# Side-chain changes in a nanobody designed against a ChsH2 OB-fold protein

The target was a ChsH2 C-terminal OB-fold domain-containing protein from Pseudomonadota.

Target sequence: MQTAESRSPETQAAPSLAVLRCGACGKPTYPASAYGCQYCGAEPERGTVEQMPARGTLRNYVTVHAPLVRDMPPPFVVGEVDFAEGIREEVLLDVASEAELAPGMTVQGVIRADAPCGDRYPLRFVPASQEVQR

Starting nanobody, numbered sequentially rather than by an antibody scheme: QVQLVESGGGLVQPGGSLRLSCAASGFTISNARMGWYRQAPGKQRELVARFQSGYPPKYADSVKGRFTISGDNAKNTVYLQMNSLKPEDTAVYYCNAVPAGIIKAGGSAQYWGQGTQVTVSS

Structure prediction before any mutation:
Amino acid sequence: MQTAESRSPETQAAPSLAVLRCGACGKPTYPASAYGCQYCGAEPERGTVEQMPARGTLRNYVTVHAPLVRDMPPPFVVGEVDFAEGIREEVLLDVASEAELAPGMTVQGVIRADAPCGDRYPLRFVPASQEVQR
Amino acid sequence: QVQLVESGGGLVQPGGSLRLSCAASGFTISNARMGWYRQAPGKQRELVARFQSGYPPKYADSVKGRFTISGDNAKNTVYLQMNSLKPEDTAVYYCNAVPAGIIKAGGSAQYWGQGTQVTVSS
């Protein structure tokens, strides 16, 4: 439960992932700026840029206690998320601790420009059950 | 807001040179696939050159050896140096950007400039 001083994630205009939909094999490559299809190698101009929800299933997570991310003060939580169509990415989780997390839960991308390193790493993920109090 | 501002087009004689600029704001070109495209009257838009930091540029066969694409990360600007211009290079030239991965609410996954006219005529 968020207190009156906590920010809630914005849900109405949630961020999305941009993917390259291959025109040769039909499979998506993330990110859309990829130099070509990761599956068949087709040139990116042969594909189309599509959006998909920045929402997925949390596989695992870990609290990082070392300064492994440029300018990100530890500790911070990183998770591996399964998105649609086989896209799997490591993401920053915007949670106070691992106690808010469980494997298999749904997480939703949110923009946190004012978070630590928010200008460089504005995309964070939150449990989808923590909907914005709005 | 993402914005692409093209400049440098104009009228030039065959054999001449022009340098097009695409100044980007709202994202960092070092994290994007950038490109110059062109469209002549009655023809489909075609890739002229692709720029992506860390990768070799790609050129259309018709411009290889004459055109050079480059980027200046400090100015967040992509350039197209066009040498030995021919009448068949006459077209509206468009800057294209596909930024890295994440689209803010209400944003787009791909951006185009408004275009700059290049006319090669005596």
């Amino acid at each position: 439960m968020q207190t009156a001083e906590s920010r809630s994630p914005e849900t109405q205009a949630a961020p999305s992932l941009a993917v390259l939909r291959c025109g040769a094999c039909g499979k998506p490559t993330y990110p859309a700026s990829a130099y070509g299809c990761q599956y068949c190698g087709a040139e990116p101009e042969r594909g189309t840029v599509e959006q998909m929800p920045a929402r997925g299933t949390l596989r695992n997570y870990v609290t990082v206690h070392a300064p492994l991310v440029r300018d990100m003060p530890p500790p911070f939580v990183v998770g591996e998320v399964d998105f649609a169509e086989g896209i799997r990415e490591e993401v920053l989780l915007d949670v106070a601790s691992e106690a808010e997390l469980a494997p298999g839960m749904t997480v939703q991308g949110v923009i946190r420009a004012d978070a630590p390193c928010g200008d460089r790493y504005p995309l964070r993920f939150v449990p989808a059950s923590q909907e914005v109090q709005r | 807001q993402v914005q692409l501002v093209e400049s440098g087009g104009g009228l030039v004689q065959p054999g001449g040179s022009l340098r097009l600029s695409c100044a980007a704001s709202g994202f960092t070109i070092s994290n994007a696939r950038m490109g110059w495209y062109r469209q002549a009257p009655g023809k489909q838009r075609e890739l002229v050159a692709r720029f992506q930091s860390g990768y070799p540029p790609k050129y259309a066969d018709s411009v290889k050896g004459r055109f050079t694409i480059s980027g200046d990360n400090a100015k967040n600007t992509v350039y197209l140096q066009m040498n030995s211009l021919k009448p068949e290079d006459t077209a509206v030239y468009y800057c294209n950007a596909v930024p890295a991965g994440i689209i803010k609410a209400g944003g787009s996954a791909q951006y185009w400039g408004q275009g700059t006219q290049v006319t090669v005529s005596s």

All structures and outcomes described here are predictions from a structural model, plausible but never measured.

## 1. Q52F, P56W and G101Q

The first mutant combined Q52F and P56W in CDR2 with G101Q in CDR3. It underperformed in silico, so the starting design remained the baseline.

Binder Q52 had hydrogen-bonded to the backbone of target S33, while the backbones of P56 and G101 had bonded to target Y35 and A18, respectively. The mutant docked differently: F52 lay against target V78 and E90, W56 covered a patch including target Y61, V62 and V78, and Q101 hydrogen-bonded to target E89. The new aromatic rings may have preferred this other surface.

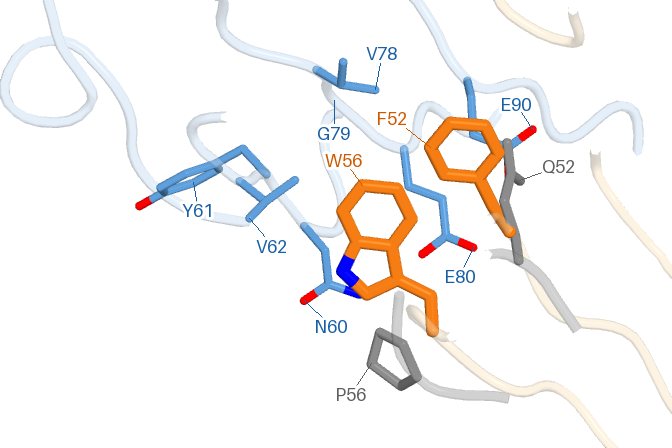
P56W and Q52F near target Y61, V62, V78 and E90, with the old binder overlaid on the new pose, old side chains in gray, new ones in orange and target residues in blue. The close-ups each come from a single predicted structure, whose polar contacts are dashed; a bond that most other predictions lack is treated as absent in the text.

## 2. R50H, Y55N and V98L

R50H and Y55N in CDR2, with V98L in CDR3, were predicted to weaken binding greatly and were dropped.

Binder R50 had formed salt bridges with target E43 and E45, Y55 had rested on target Y35, and V98 had fitted against target A32, S33 and V49. The mutant could not be placed reliably. Histidine is short and mostly uncharged, so lost charge pairing was one plausible cause.

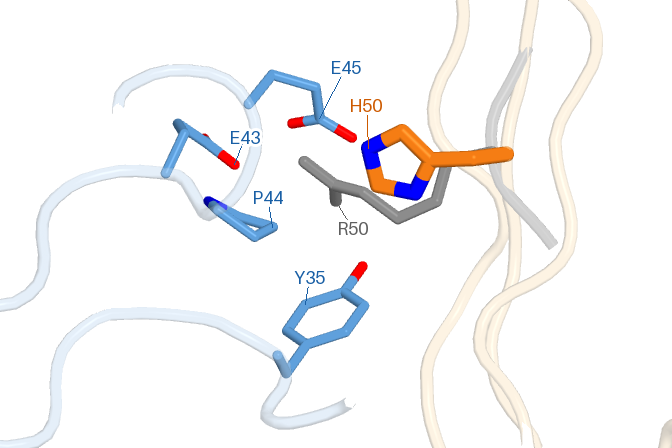
R50H overlaid on the baseline pose, near target Y35, E43, P44 and E45.

## 3. R33H, Q52S and V98S

This mutant altered each CDR, through R33H, Q52S and V98S, and was strongly disfavored by the calculation.

Binder R33 had hydrogen-bonded to the backbone of target A32, S33 and A34, a loop that Q52 and V98 also touched. Shorter replacements probably loosened the hold on it, although no dependable pose emerged to confirm this.

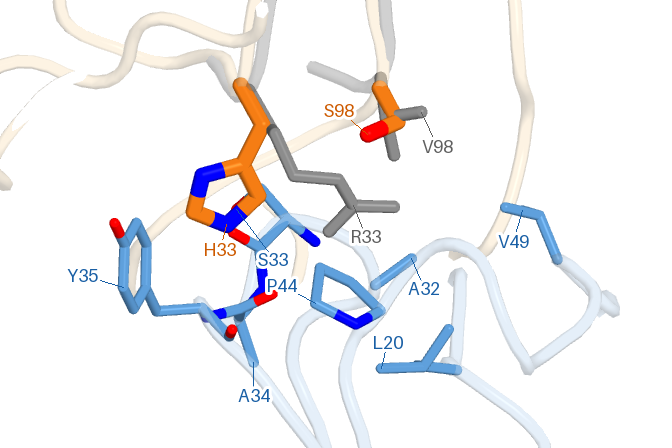
R33H and V98S on the baseline pose, with target A32, S33, A34, P44 and V49.

## 4. P99L

The single CDR3 change P99L was predicted to be highly deleterious.

Binder P99 had only grazed target S33, so direct contacts did not explain why the mutant lacked a credible pose. Proline restricts the backbone, and it may have held CDR3 in a shape that presented neighboring residues to the target.

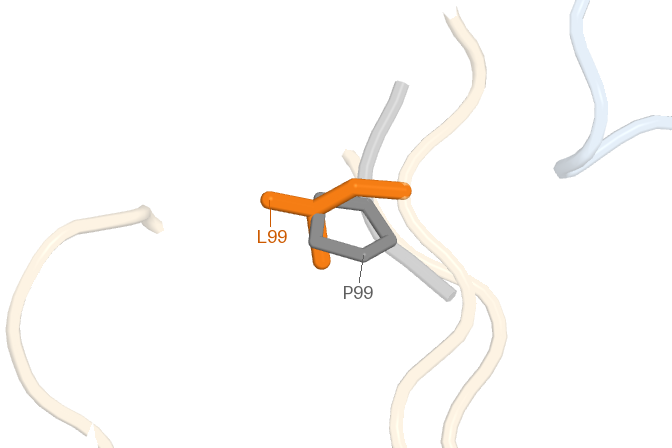
P99L on the baseline pose, with no target residue near enough to draw.

## 5. I102V and K104L

With I102V and K104L in CDR3, the nanobody was expected to be a stronger binder, and it became the new baseline.

Binder V102 kept the contact that isoleucine had made with target L123. K104 had merely brushed target P15, whereas L104 settled against target I111. Replacing a charge beside a nonpolar surface may have helped, but neither change was tested separately.

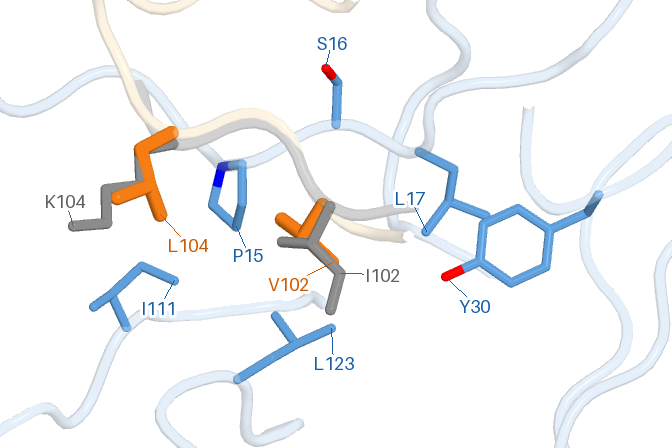
I102V and K104L beside target P15, L17, I111 and L123.

## 6. A32Y, P56R and I103L

Together, A32Y in CDR1, P56R in CDR2 and I103L in CDR3 underperformed by a wide margin in silico and were discarded.

Binder A32 had made no lasting contact, but the backbone of P56 had bonded to target Y35. I103 had formed a main-chain hydrogen bond with target S16 and leaned on target A18 and Q51. Losing the rigid proline or the β-branched isoleucine may have disturbed these contacts, but the mutant's placement was too uncertain to tell.

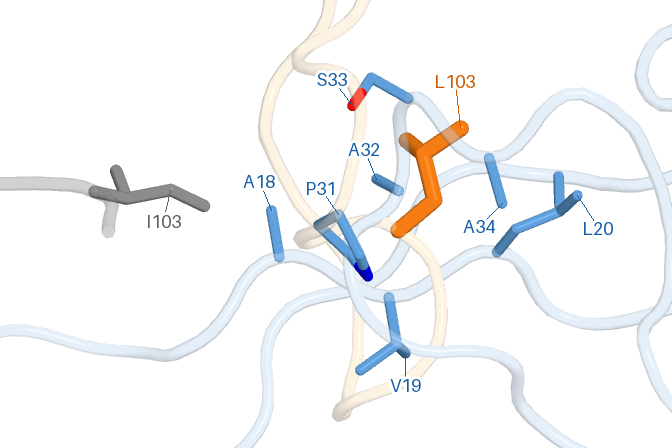
I103L on the baseline pose, near target A18, V19, L20 and P31.

## 7. V98F

V98F, in CDR3, was predicted to weaken binding, so valine stayed.

Binder F98 still touched target A32, S33 and V49, and the losses appeared farther along the loop. V102 left target L123, while I103 lost its backbone bond to target S16 and its contact with target Q51. The larger ring probably displaced the rest of CDR3, so that keeping its own partners was not enough.

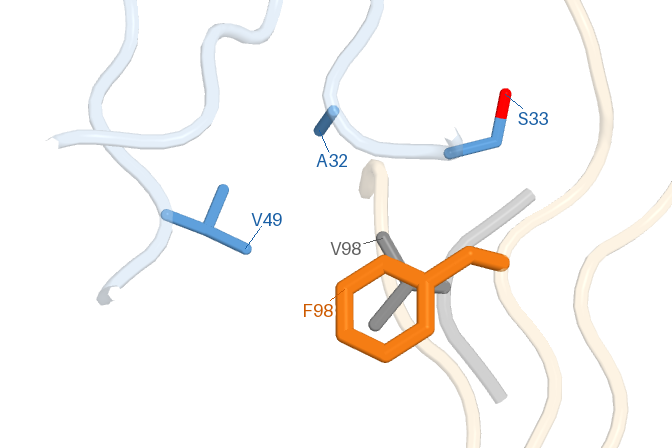
V98F against target A32, S33 and V49.

## 8. P56Y, K58Y and I103V

The next mutant carried P56Y and K58Y in CDR2 and I103V in CDR3. It was expected to be a much weaker binder.

Binder K58 had formed a salt bridge with target E43, which neutral tyrosine cannot reproduce. The backbone bonds from P56 to target Y35 and from I103 to target S16 may also have suffered. No reliable complex was obtained, and the individual effects remained unresolved.

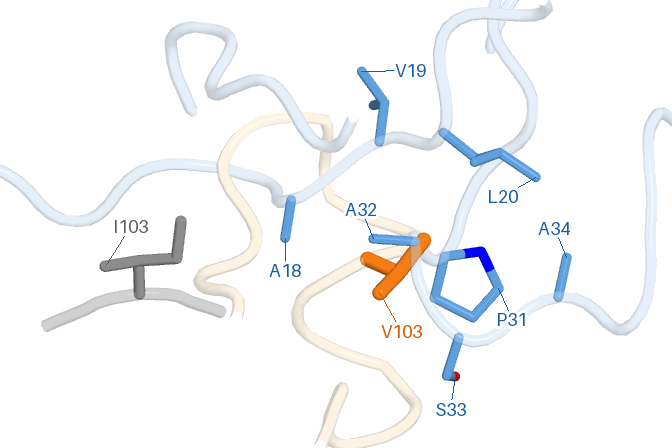
I103V on the baseline pose, near target A18, V19, L20 and P31.

## 9. N31R, Y55H and G101L

N31R, Y55H and G101L, one in each CDR, were heavily disfavored by the calculation.

Binder N31 had no stable partner, Y55 lay on target Y35, and in this baseline G101 only skimmed target A18, Y30 and P31. The mutant found no convincing pose. Leucine may have crowded a place suited to glycine, or histidine may have covered target Y35 less well.

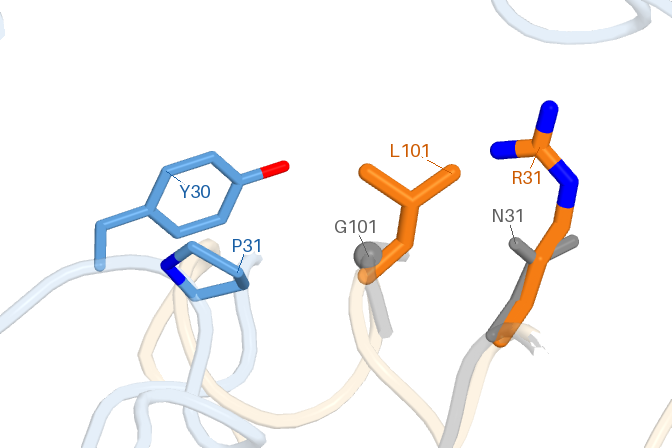
G101L and N31R on the baseline pose, with target Y30 and P31.

## 10. R50K and A100G

Pairing R50K in CDR2 with A100G in CDR3 was predicted to be severely deleterious.

Binder R50 had bridged target E43 and E45 while lying against target Y35 and P44, whereas A100 had scarcely reached target S33. Lysine kept the charge, yet the pose became unreliable. Arginine's broad guanidinium group may have been needed to span the glutamates, or glycine may have made CDR3 too flexible.

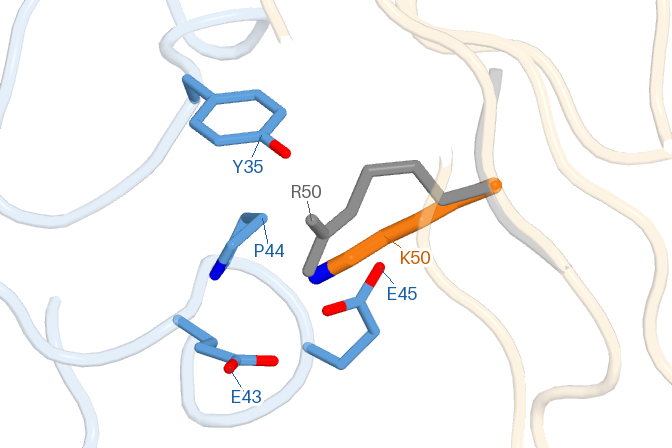
R50K on the baseline pose, among target Y35, E43, P44 and E45.

## 11. R33L and I103Y

R33L in CDR1 and I103Y in CDR3 were predicted to weaken binding sharply.

A leucine side chain cannot donate the hydrogen bonds that binder R33 had made to the backbone of target A32 through A34. Tyrosine may also have been too bulky for the place of I103 beside target A18 and Q51. Without a trustworthy pose, both explanations remained inferences.

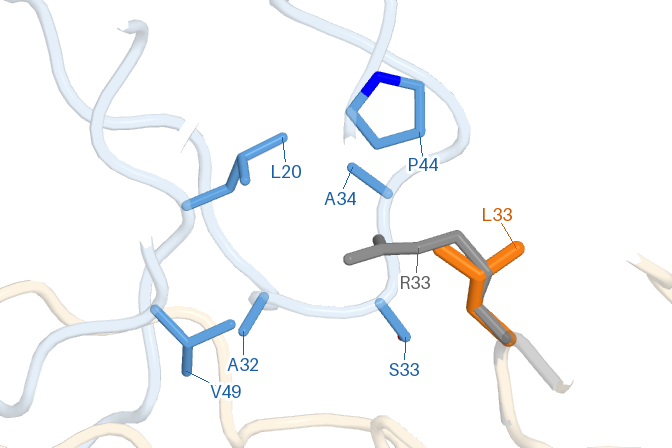
R33L on the baseline pose, near target A32, S33, A34 and P44.

## 12. R50Y and A100V

A mutant with R50Y in CDR2 and A100V in CDR3 greatly underperformed the baseline in silico.

Tyrosine removed the charge that binder R50 had offered to target E43 and E45, and valine added bulk where A100 had lightly met target S33. Either could have explained the failure to dock convincingly.

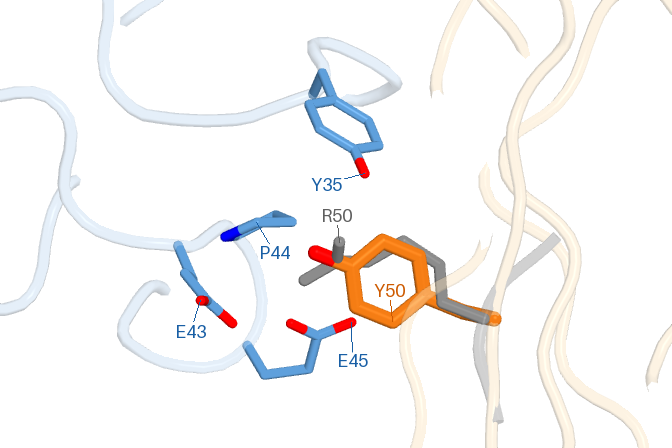
R50Y from the double mutant on the baseline pose, near target Y35, E43, P44 and E45.

## 13. R50Y

On its own, R50Y was also expected to give a far weaker binder.

This isolated the CDR2 position: replacing binder R50 was enough to lose a well-defined pose. A ring might in principle lie against target Y35 and P44, but it cannot form salt bridges with target E43 and E45. This acidic patch appeared to call for arginine.

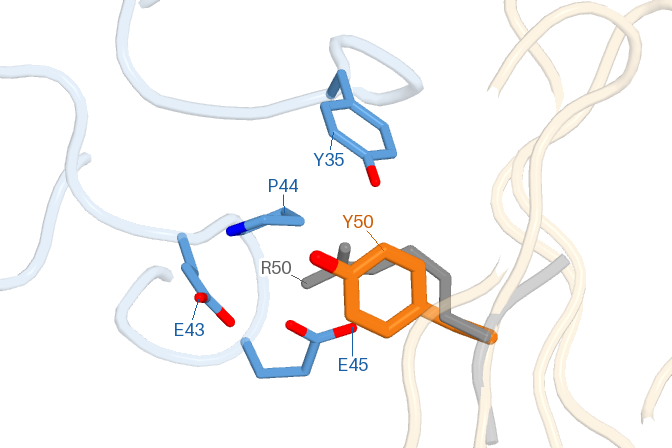
R50Y alone on the baseline pose, near target Y35, E43, P44 and E45.

## 14. A105P

A105P, in CDR3, was predicted to strengthen binding and joined I102V and K104L in the baseline.

Binder A105 had made only glancing contact with target A13, whereas P105 nestled against target A13, P15 and I111. The ring suited this nonpolar patch, and it may also have stiffened the loop in its bound shape.

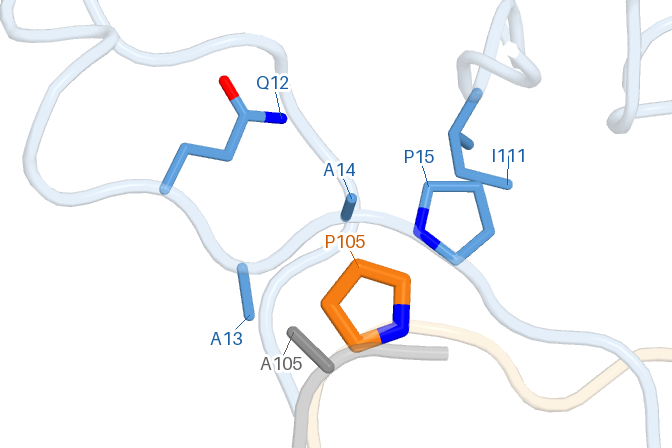
A105P beside target A13, A14, P15 and I111.

## 15. T28S, V102P and I103V

T28S in CDR1, with V102P and I103V in CDR3, was favored by the calculation, and all three entered the baseline.

Binder position 28 had no persistent contact before or after. P102 stayed on target L123, and V103 retained both the backbone bond to target S16 and the packing against target A18 and Q51. G101 lost a backbone bond to target A18, so the contacts did not explain the gain. A more rigid CDR3 was one possibility. I103V had also appeared in mutant 8, which showed why a change should not be judged solely by its group.

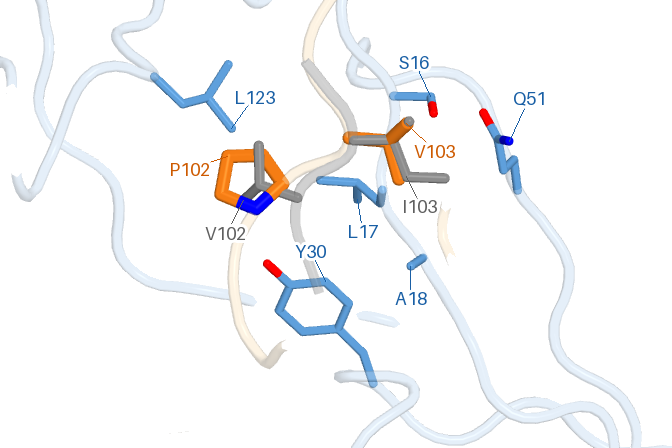
I103V and V102P with target S16, A18, Q51 and L123.

## 16. L104G

The CDR3 change L104G was predicted to be roughly neutral, and the baseline kept leucine.

Binder G104 barely reached target P15 and I111, where leucine had pressed on I111, and V103 lost contact with target A18. The leucine's packing therefore seemed dispensable in this background, perhaps because P105 had come to cover the same patch.

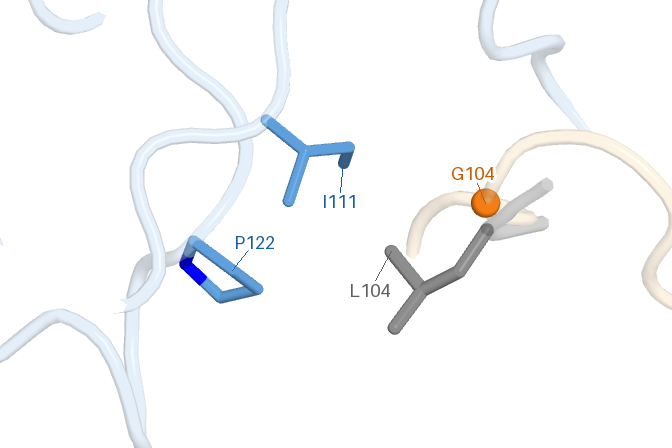
L104G near target I111 and P122.

## 17. Y55V and V103T

Y55V in CDR2 and V103T in CDR3 were predicted to be deleterious and were not kept.

The pose shifted, although binder V55 still met target Y35. T103 preserved the backbone bond to target S16 but no longer lay against target A18 and Q51. Threonine resembles valine in shape, so its polar hydroxyl may have been unwelcome, though removing the ring of Y55 could also have contributed.

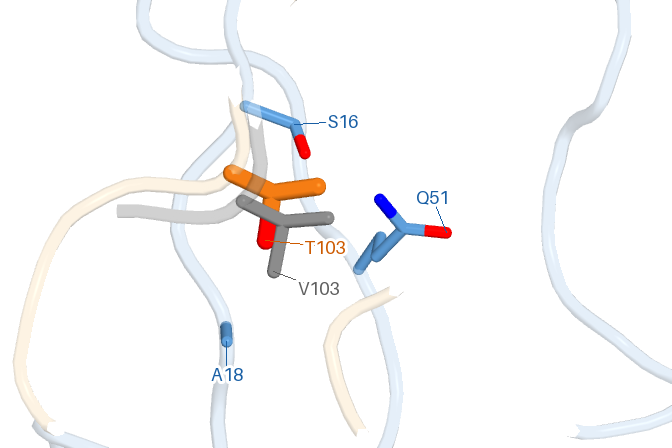
V103T beside target S16, A18 and Q51.

## 18. R33F, R50V and Q52L

With R33F in CDR1 and R50V and Q52L in CDR2, the mutant was expected to be a far weaker binder and was set aside.

Binder R33 and Q52 had hydrogen-bonded to the target backbone around S33, and R50 had paired with target E43 and E45. Hydrophobic side chains can supply none of these interactions, which probably explained the lack of a dependable pose.

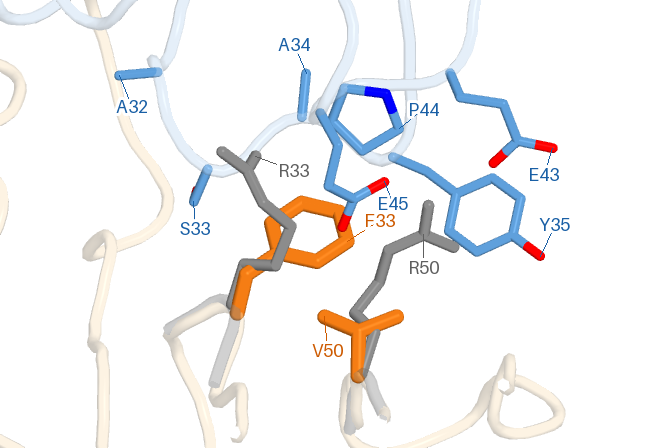
R33F and R50V on the baseline pose, with target A32, S33, A34, E43 and E45.

## The resulting design and the target's preferences

The best design was mutant 15, which carried T28S, I102P, I103V, K104L and A105P relative to the start. It far outperformed the starting nanobody in silico, and its interface was predicted with confidence.

Final sequence: QVQLVESGGGLVQPGGSLRLSCAASGFSISNARMGWYRQAPGKQRELVARFQSGYPPKYADSVKGRFTISGDNAKNTVYLQMNSLKPEDTAVYYCNAVPAGPVLPGGSAQYWGQGTQVTVSS

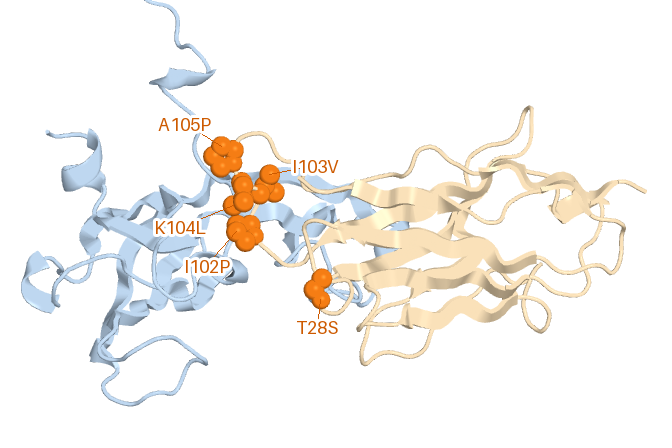
The whole final complex, with the target in pale blue, the binder in pale orange and side chains that differ from the start as orange spheres.

The predictions favored keeping a polar anchor: binder R33 and Q52 bonding to the target backbone around S33, R50 pairing with target E43 and E45, and K58 pairing with target E43. Only R50 among these was tested alone. Nearby, binder Y55 covered target Y35, while L47 and Q110, never varied, touched target E45 and V49.

In CDR3, the predictions favored compact, nonpolar residues: V98 against target A32, S33 and V49, P102 on target L123, V103 on target A18 and Q51 with its backbone bonded to target S16, and P105 on target A13, P15 and I111. They also favored retaining P99 despite its marginal contact, whereas position 104 tolerated glycine. The changes to avoid, by these calculations, were those that stripped charges or hydrogen-bond donors from the anchor, put a bulky ring at position 98 or replaced P99, and possibly those that made position 103 polar.